# Mutating a minibinder against a Patescibacteria nucleotidyltransferase

The target, a nucleotidyltransferase from the Patescibacteria group: MKRNPKLFIADIFESIELIEKHINGLTYNEFLKDITAQDAVIRRFEIIGEATKNVPDYIKQEHMQIPWKQMAGMRDMLTHEYFGIVTKRIWDTIKKDLPKLKKQIEKILEEFKIS

The starting minibinder: MKIDVEKLLAKVDEKDRPILREIYEKASSKFDGMTPDEAVREHLLTLADKVWEEGLDSDVIENAYKLLKEFKKQAEAQ

All structures and binding effects described here are computed predictions, not laboratory measurements.

## Candidate 1

With I61->L, the binder ranks far lower than the starting design, which remains the current lead. I61, in the binder's fourth helix, packs against target G73 and D76, whereas the leucine version cannot be placed reliably on the target. Glycine has no side chain and lets a partner come close, so the exact branching of isoleucine may matter here.

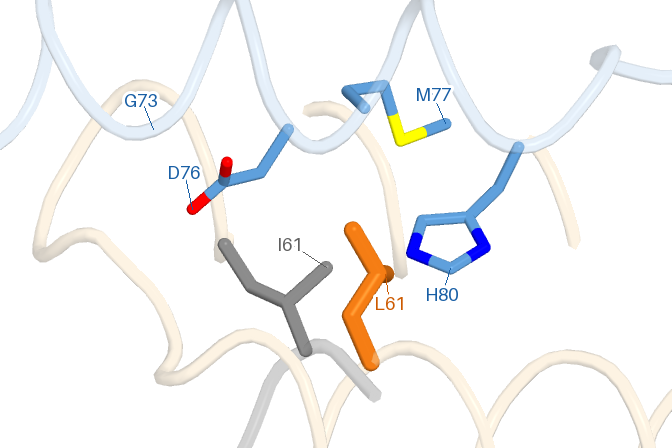
I61->L near target G73, D76, M77 and H80, with the old side chain gray, the new one orange and the target's residues blue. Only one of the repeated predictions is pictured each time, with dashes for its possible hydrogen bonds; a bond that most other predictions lack is treated as absent in the text.

## Candidate 2

I61->H also ranks far lower and is dropped. Again the model finds no dependable arrangement of the complex. A flat, polar ring is presumably a poor substitute for the compact hydrocarbon that rests on target G73 and D76.

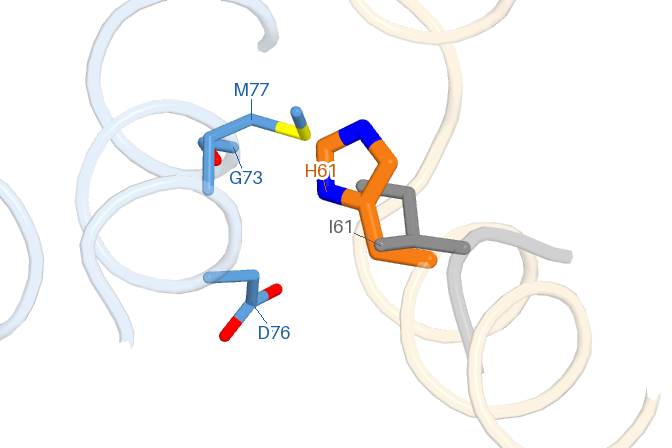
I61->H beside target G73, D76 and M77.

## Candidate 3

Pairing L45->V with E62->D leaves predicted binding about the same, so the lead stands. In the binder's third helix, valine gives up the contact L45 makes with target I85. In the fourth, the shorter aspartate still hydrogen-bonds to target H80, as the glutamate does.

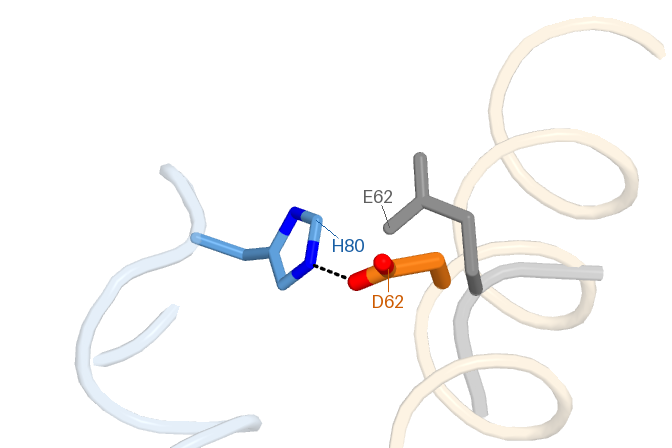
E62->D with target H80.

## Candidate 4

V51->K together with E62->Q makes predicted binding much weaker, and neither is kept. In the lead, V51 lies against target G73 and M77 while E62 bonds to target H80; the candidate's binding mode is uncertain. A long, charged lysine may fit the close-packed site badly, but its effect cannot be separated from the loss of the acid at 62.

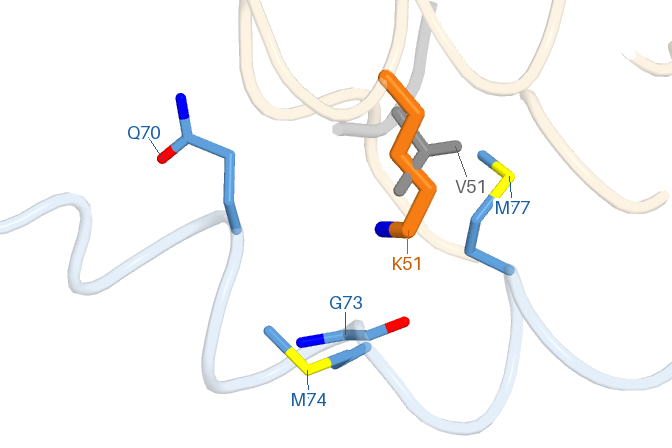
V51->K among target Q70, G73, M74 and M77.

## Candidate 5

L45->S ranks higher and becomes the current lead. Leucine's packing on target I85 goes, and serine forms no lasting contact in its place, so the contacts do not explain the gain. As candidate 3 suggested, this leucine appears dispensable.

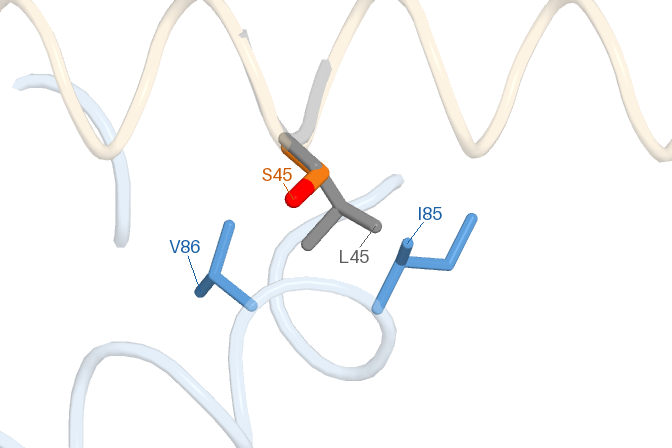
L45->S near target I85 and V86.

## Candidate 6

Combining R41->E, L44->V and T46->A in the third helix gives stronger predicted binding, and all three are carried forward. Binder position 41 still packs on target I85 despite its reversed charge. The smaller V44 keeps target Y82 and I85 but no longer reaches V86, which binder A48 also loses. Position 46 has no stable contact before or after. The helix may sit more comfortably with less bulk, though no single mutation can be credited.

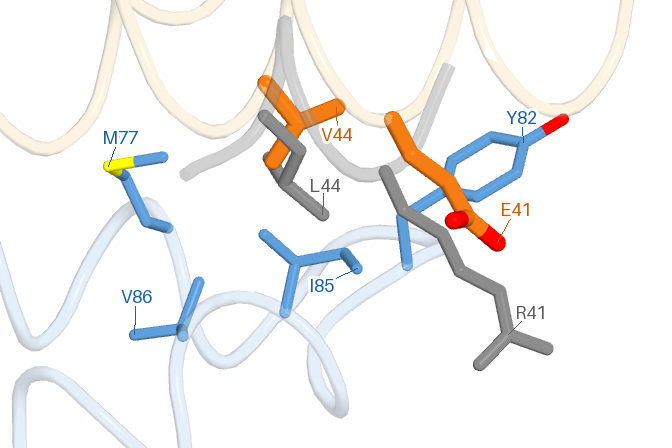
L44->V and R41->E with target M77, Y82, I85 and V86.

## Candidate 7

The candidate carrying E62->K and L68->M ranks lower and is set aside. Lysine loses the hydrogen bond to target H80, and methionine loses leucine's packing on target Y82. Binder K72 also stops bonding to Y82, and A48 leaves target M77. New contacts, from binder S45 to target R89 and from W52 to M77, apparently do not make up for this loosening of the fourth helix.

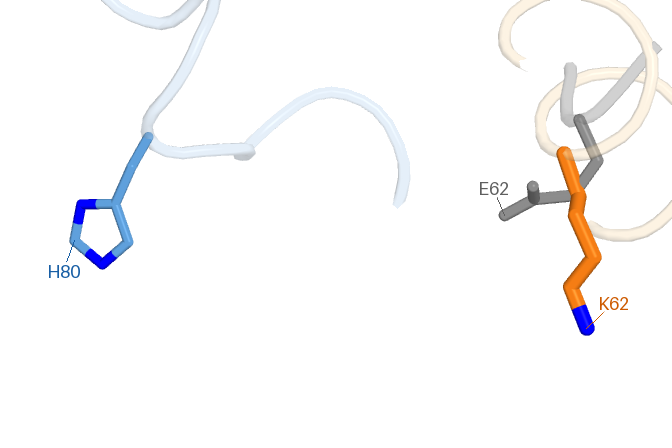
E62->K with target H80.

## Candidate 8

Predicted binding is much weaker with E41->P and E54->D, so the lead is unchanged. Proline still packs on target I85, and position 54 only brushes target K69 and Q70 either way. Binder A48 loses target M77, while S45, W52 and the backbone of E53 gain contacts. These shifts hardly explain so large a drop. Both new residues are poorer helix formers than glutamate and may strain the third helix.

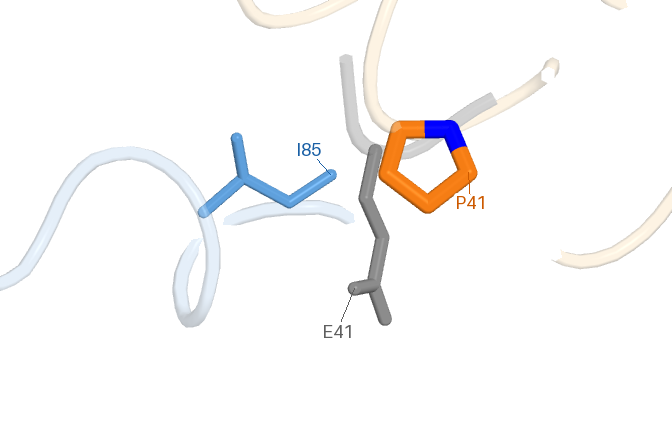
E41->P against target I85.

## Candidate 9

V51->N with L68->I ranks higher, making this the current lead. Asparagine stays against target G73 and trades valine's contact with M77 for a hydrogen bond to the backbone of target Q70. Binder I61 now packs on M77 as well, while I68 gives up leucine's contact with target Y82. A small amide suits a spot where the target's backbone is within reach, so the new bond is a plausible contributor, although the two mutations are not tested separately.

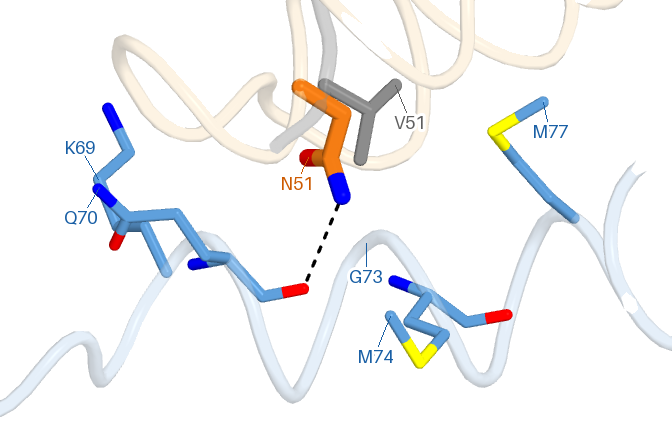
V51->N with target K69, Q70, G73, M74 and M77.

## Candidate 10

Reverting one position with V44->L ranks far lower, and valine stays. V44 packs on target Y82 and I85, but with leucine the model cannot settle on a complex. Since the earlier leads accommodate leucine here, the preference probably depends on the mutations made since, which may leave less room for it.

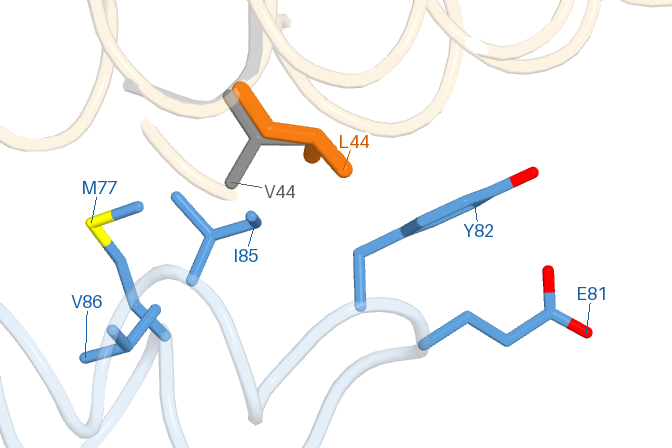
V44->L, laid onto the earlier design's pose, with target M77, E81, Y82, I85 and V86.

## Candidate 11

Y65->M weakens predicted binding and is not adopted. From the fourth helix, methionine reaches the same target residues as tyrosine, M77 and H80. However, binder E41 and K72 both lose their contacts with target Y82. The rigid tyrosine ring may hold this end of the interface in register better than a flexible chain.

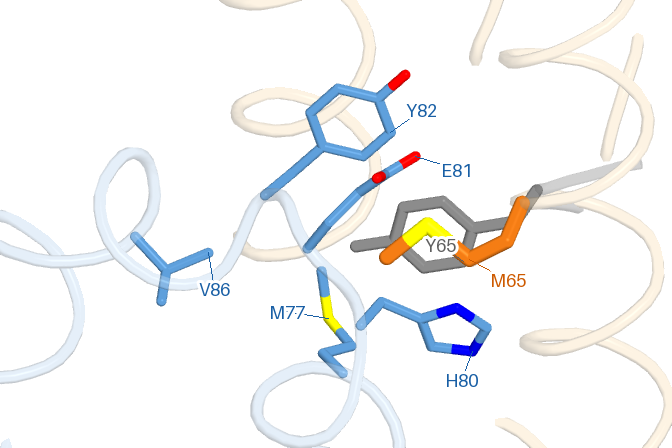
Y65->M with target M77, H80, E81, Y82 and V86.

## Candidate 12

Together, S45->K, D49->R and N51->I rank far lower, and the lead is retained. The salt bridge from binder D49 to target R89 gives way to two positive charges side by side. I51 packs on target G73 and M77 but cannot bond to the Q70 backbone. K45 gains packing on target I85, and binder W52 a hydrogen bond to target T93, while E41 and L47 lose contacts. Charge repulsion is a likely cost, though it is not isolated.

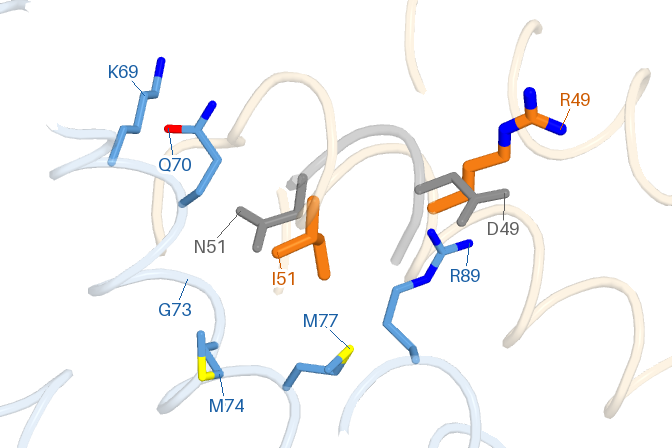
N51->I and D49->R with target K69, Q70, G73, M74, M77 and R89.

## Candidate 13

Y65->W gives much weaker predicted binding and is discarded. Tyrosine packs on target M77 and H80, whereas the tryptophan version yields no trustworthy placement. Being aromatic seems insufficient here, and the double ring may be too large.

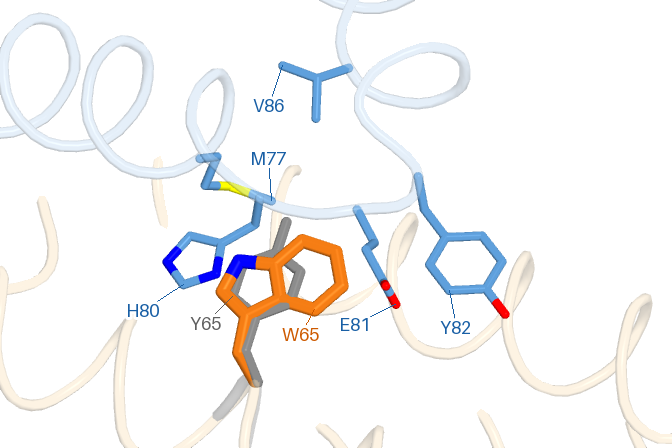
Y65->W, laid onto the earlier design's pose, with target M77, H80, E81, Y82 and V86.

## Candidate 14

A candidate with E54->Q, E62->I and Y65->L ranks far below the current lead, which stays. Position 54 still just grazes target Q70. I62 cannot hydrogen-bond to target H80, and L65 packs on H80 and Y82 but leaves M77. As with methionine at 65, binder E41 and K72 lose target Y82, again suggesting that tyrosine supports its neighbors' contacts.

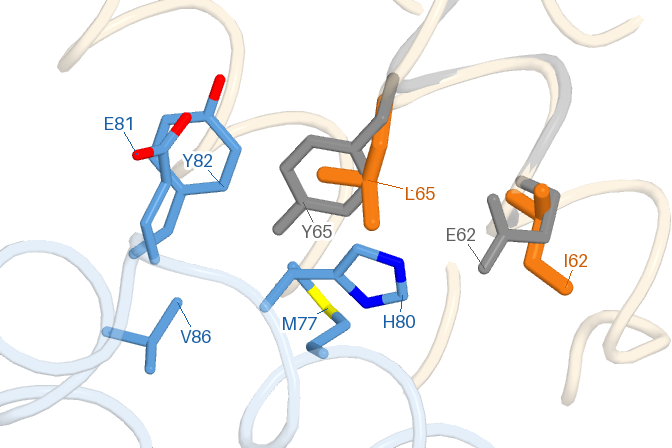
Y65->L and E62->I with target M77, H80, E81, Y82 and V86.

## Candidate 15

Predicted binding is weaker with Y24->F and E53->S, so both are left behind. Position 24, in the binder's second helix, has no stable target contact with either ring, and binder position 53 only skims target Q70. The one loss is binder E41's packing on target Y82. The contacts say little about the cause, which may lie within the binder's own fold.

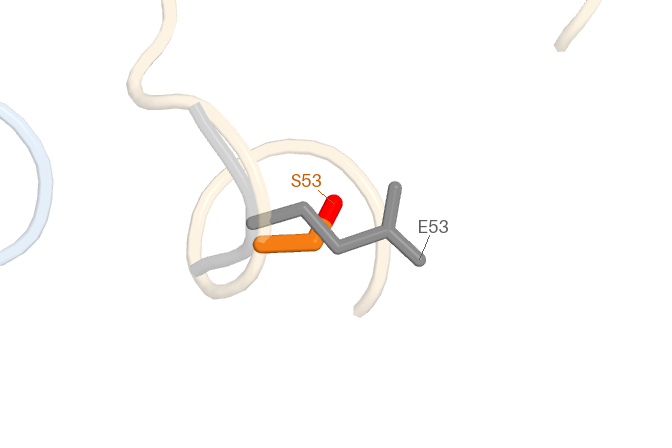
E53->S, with no target residue close enough to be drawn.

## Candidate 16

E41->V, L56->W and Y65->H in combination rank far lower and are not kept. They replace a residue packing on target Y82 and I85, a loop residue at the edge of target K69 and G73, and the tyrosine on target M77 and H80. The resulting complex is too uncertain to interpret, though the drop is consistent with the other replacements of Y65.

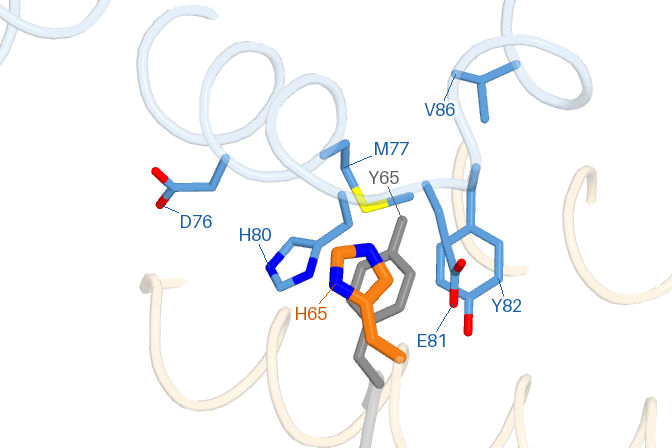
Y65->H with target D76, M77, H80, E81, Y82 and V86.

## Candidate 17

E54->F ranks about level with the current lead and does not replace it. Glutamate and phenylalanine each make only glancing contact with target Q70. This position seems too peripheral for a large hydrophobic ring to add useful packing.

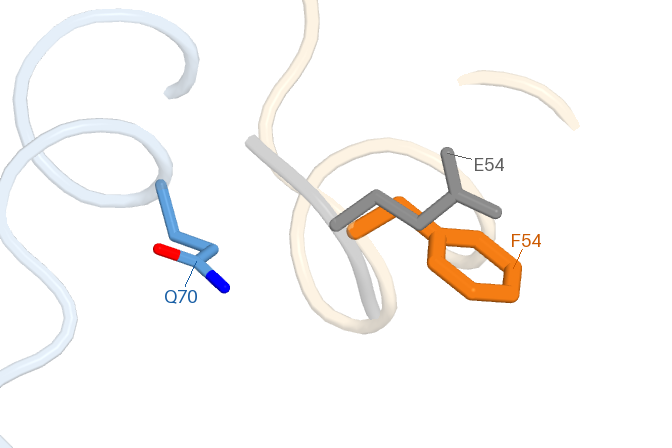
E54->F near target Q70.

## Candidate 18

With E41->M, L47->M and N51->H, predicted binding is much weaker, and the lead holds. M41 keeps target I85 but loses Y82, and M47 packs on target M77 as leucine does. H51 preserves the bond to the target Q70 backbone and adds packing on Q70 and M77. Binder S58 and Y65 gain hydrogen bonds, but A48 loses M77 and W52 loses target P67 and Q70. The bulkier histidine may displace its neighbors, though the methionines could share the blame.

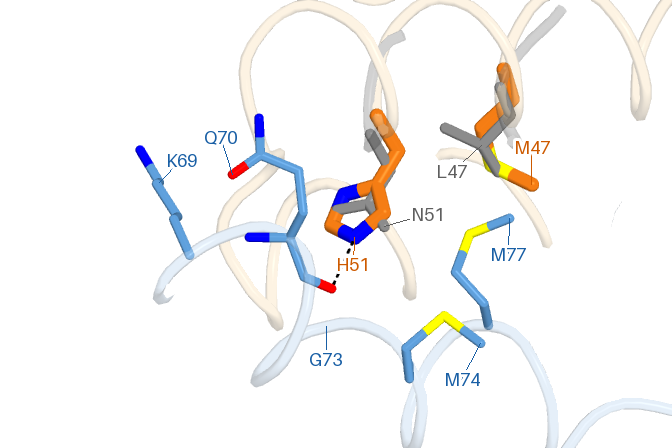
N51->H and L47->M with target K69, Q70, G73, M74 and M77.

## Candidate 19

The combination of W52->Y, G55->Q and L56->W ranks far lower and is dropped, with no reliable complex emerging. In the lead, binder W52 packs against target P67, Q70, M71, M74, R89, T93 and D97, and hydrogen-bonds to D97. A smaller tyrosine is unlikely to reproduce that fit. The loop mutations, which add bulk near target K69, Q70 and G73, could also be responsible.

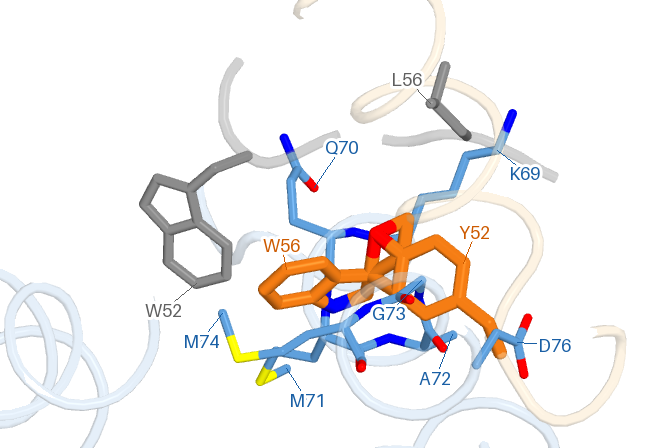
W52->Y and L56->W, laid onto the earlier design's pose, with target K69, Q70, M71, A72, G73, M74 and D76.

## The final design

Candidate 9 is the best overall, carrying R41->E, L44->V, L45->S, T46->A, V51->N and L68->I. It ranks far higher than the starting design, and its interface is modelled with confidence.

Its sequence: MKIDVEKLLAKVDEKDRPILREIYEKASSKFDGMTPDEAVEEHVSALADKNWEEGLDSDVIENAYKLIKEFKKQAEAQ

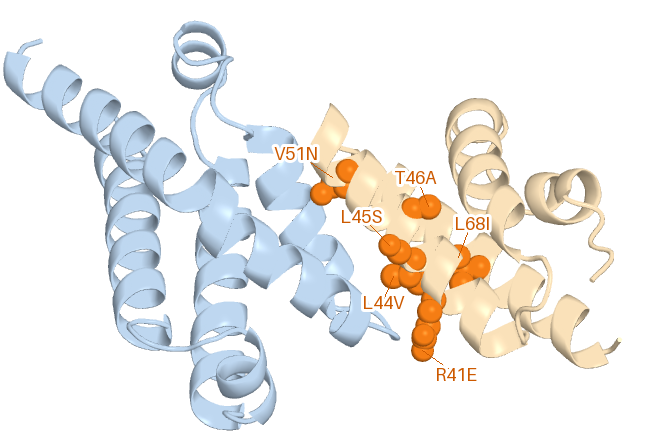
The whole final complex, with the target pale blue, the binder pale orange and the side chains that differ from the start as orange spheres.

## What this target wants from a binder

The predictions favor closely fitted side chains on the binder's third and fourth helices. W52 makes the broadest contact, pairing a large ring with a hydrogen bond to target D97. Around target G73 and M77, the preferred set is isoleucine at 61, leucine at 47, alanine at 48 and a small amide at 51 that reaches the target Q70 backbone. Tyrosine at 65 suits target M77 and H80. Binder V40, E41 and V44 cover the patch around target Y82 and I85, with valine preferred at 44 in this setting and serine over leucine at 45.

Polar contacts complete the modelled interface. Binder D49 and D57 form salt bridges with target R89 and K69, while binder S58, E62 and K72 hydrogen-bond to target D76, H80 and Y82, respectively. Either acid appears workable at 62.

The predictions argue against replacing I61 or Y65, even with similar residues, and against enlarging V44. Less certainly, because these mutations come in groups, they disfavor positive charge at 49, 51 or 62, proline at 41, and shrinking W52 while crowding the loop that follows it. Extra hydrophobic bulk at position 54 brings no predicted gain.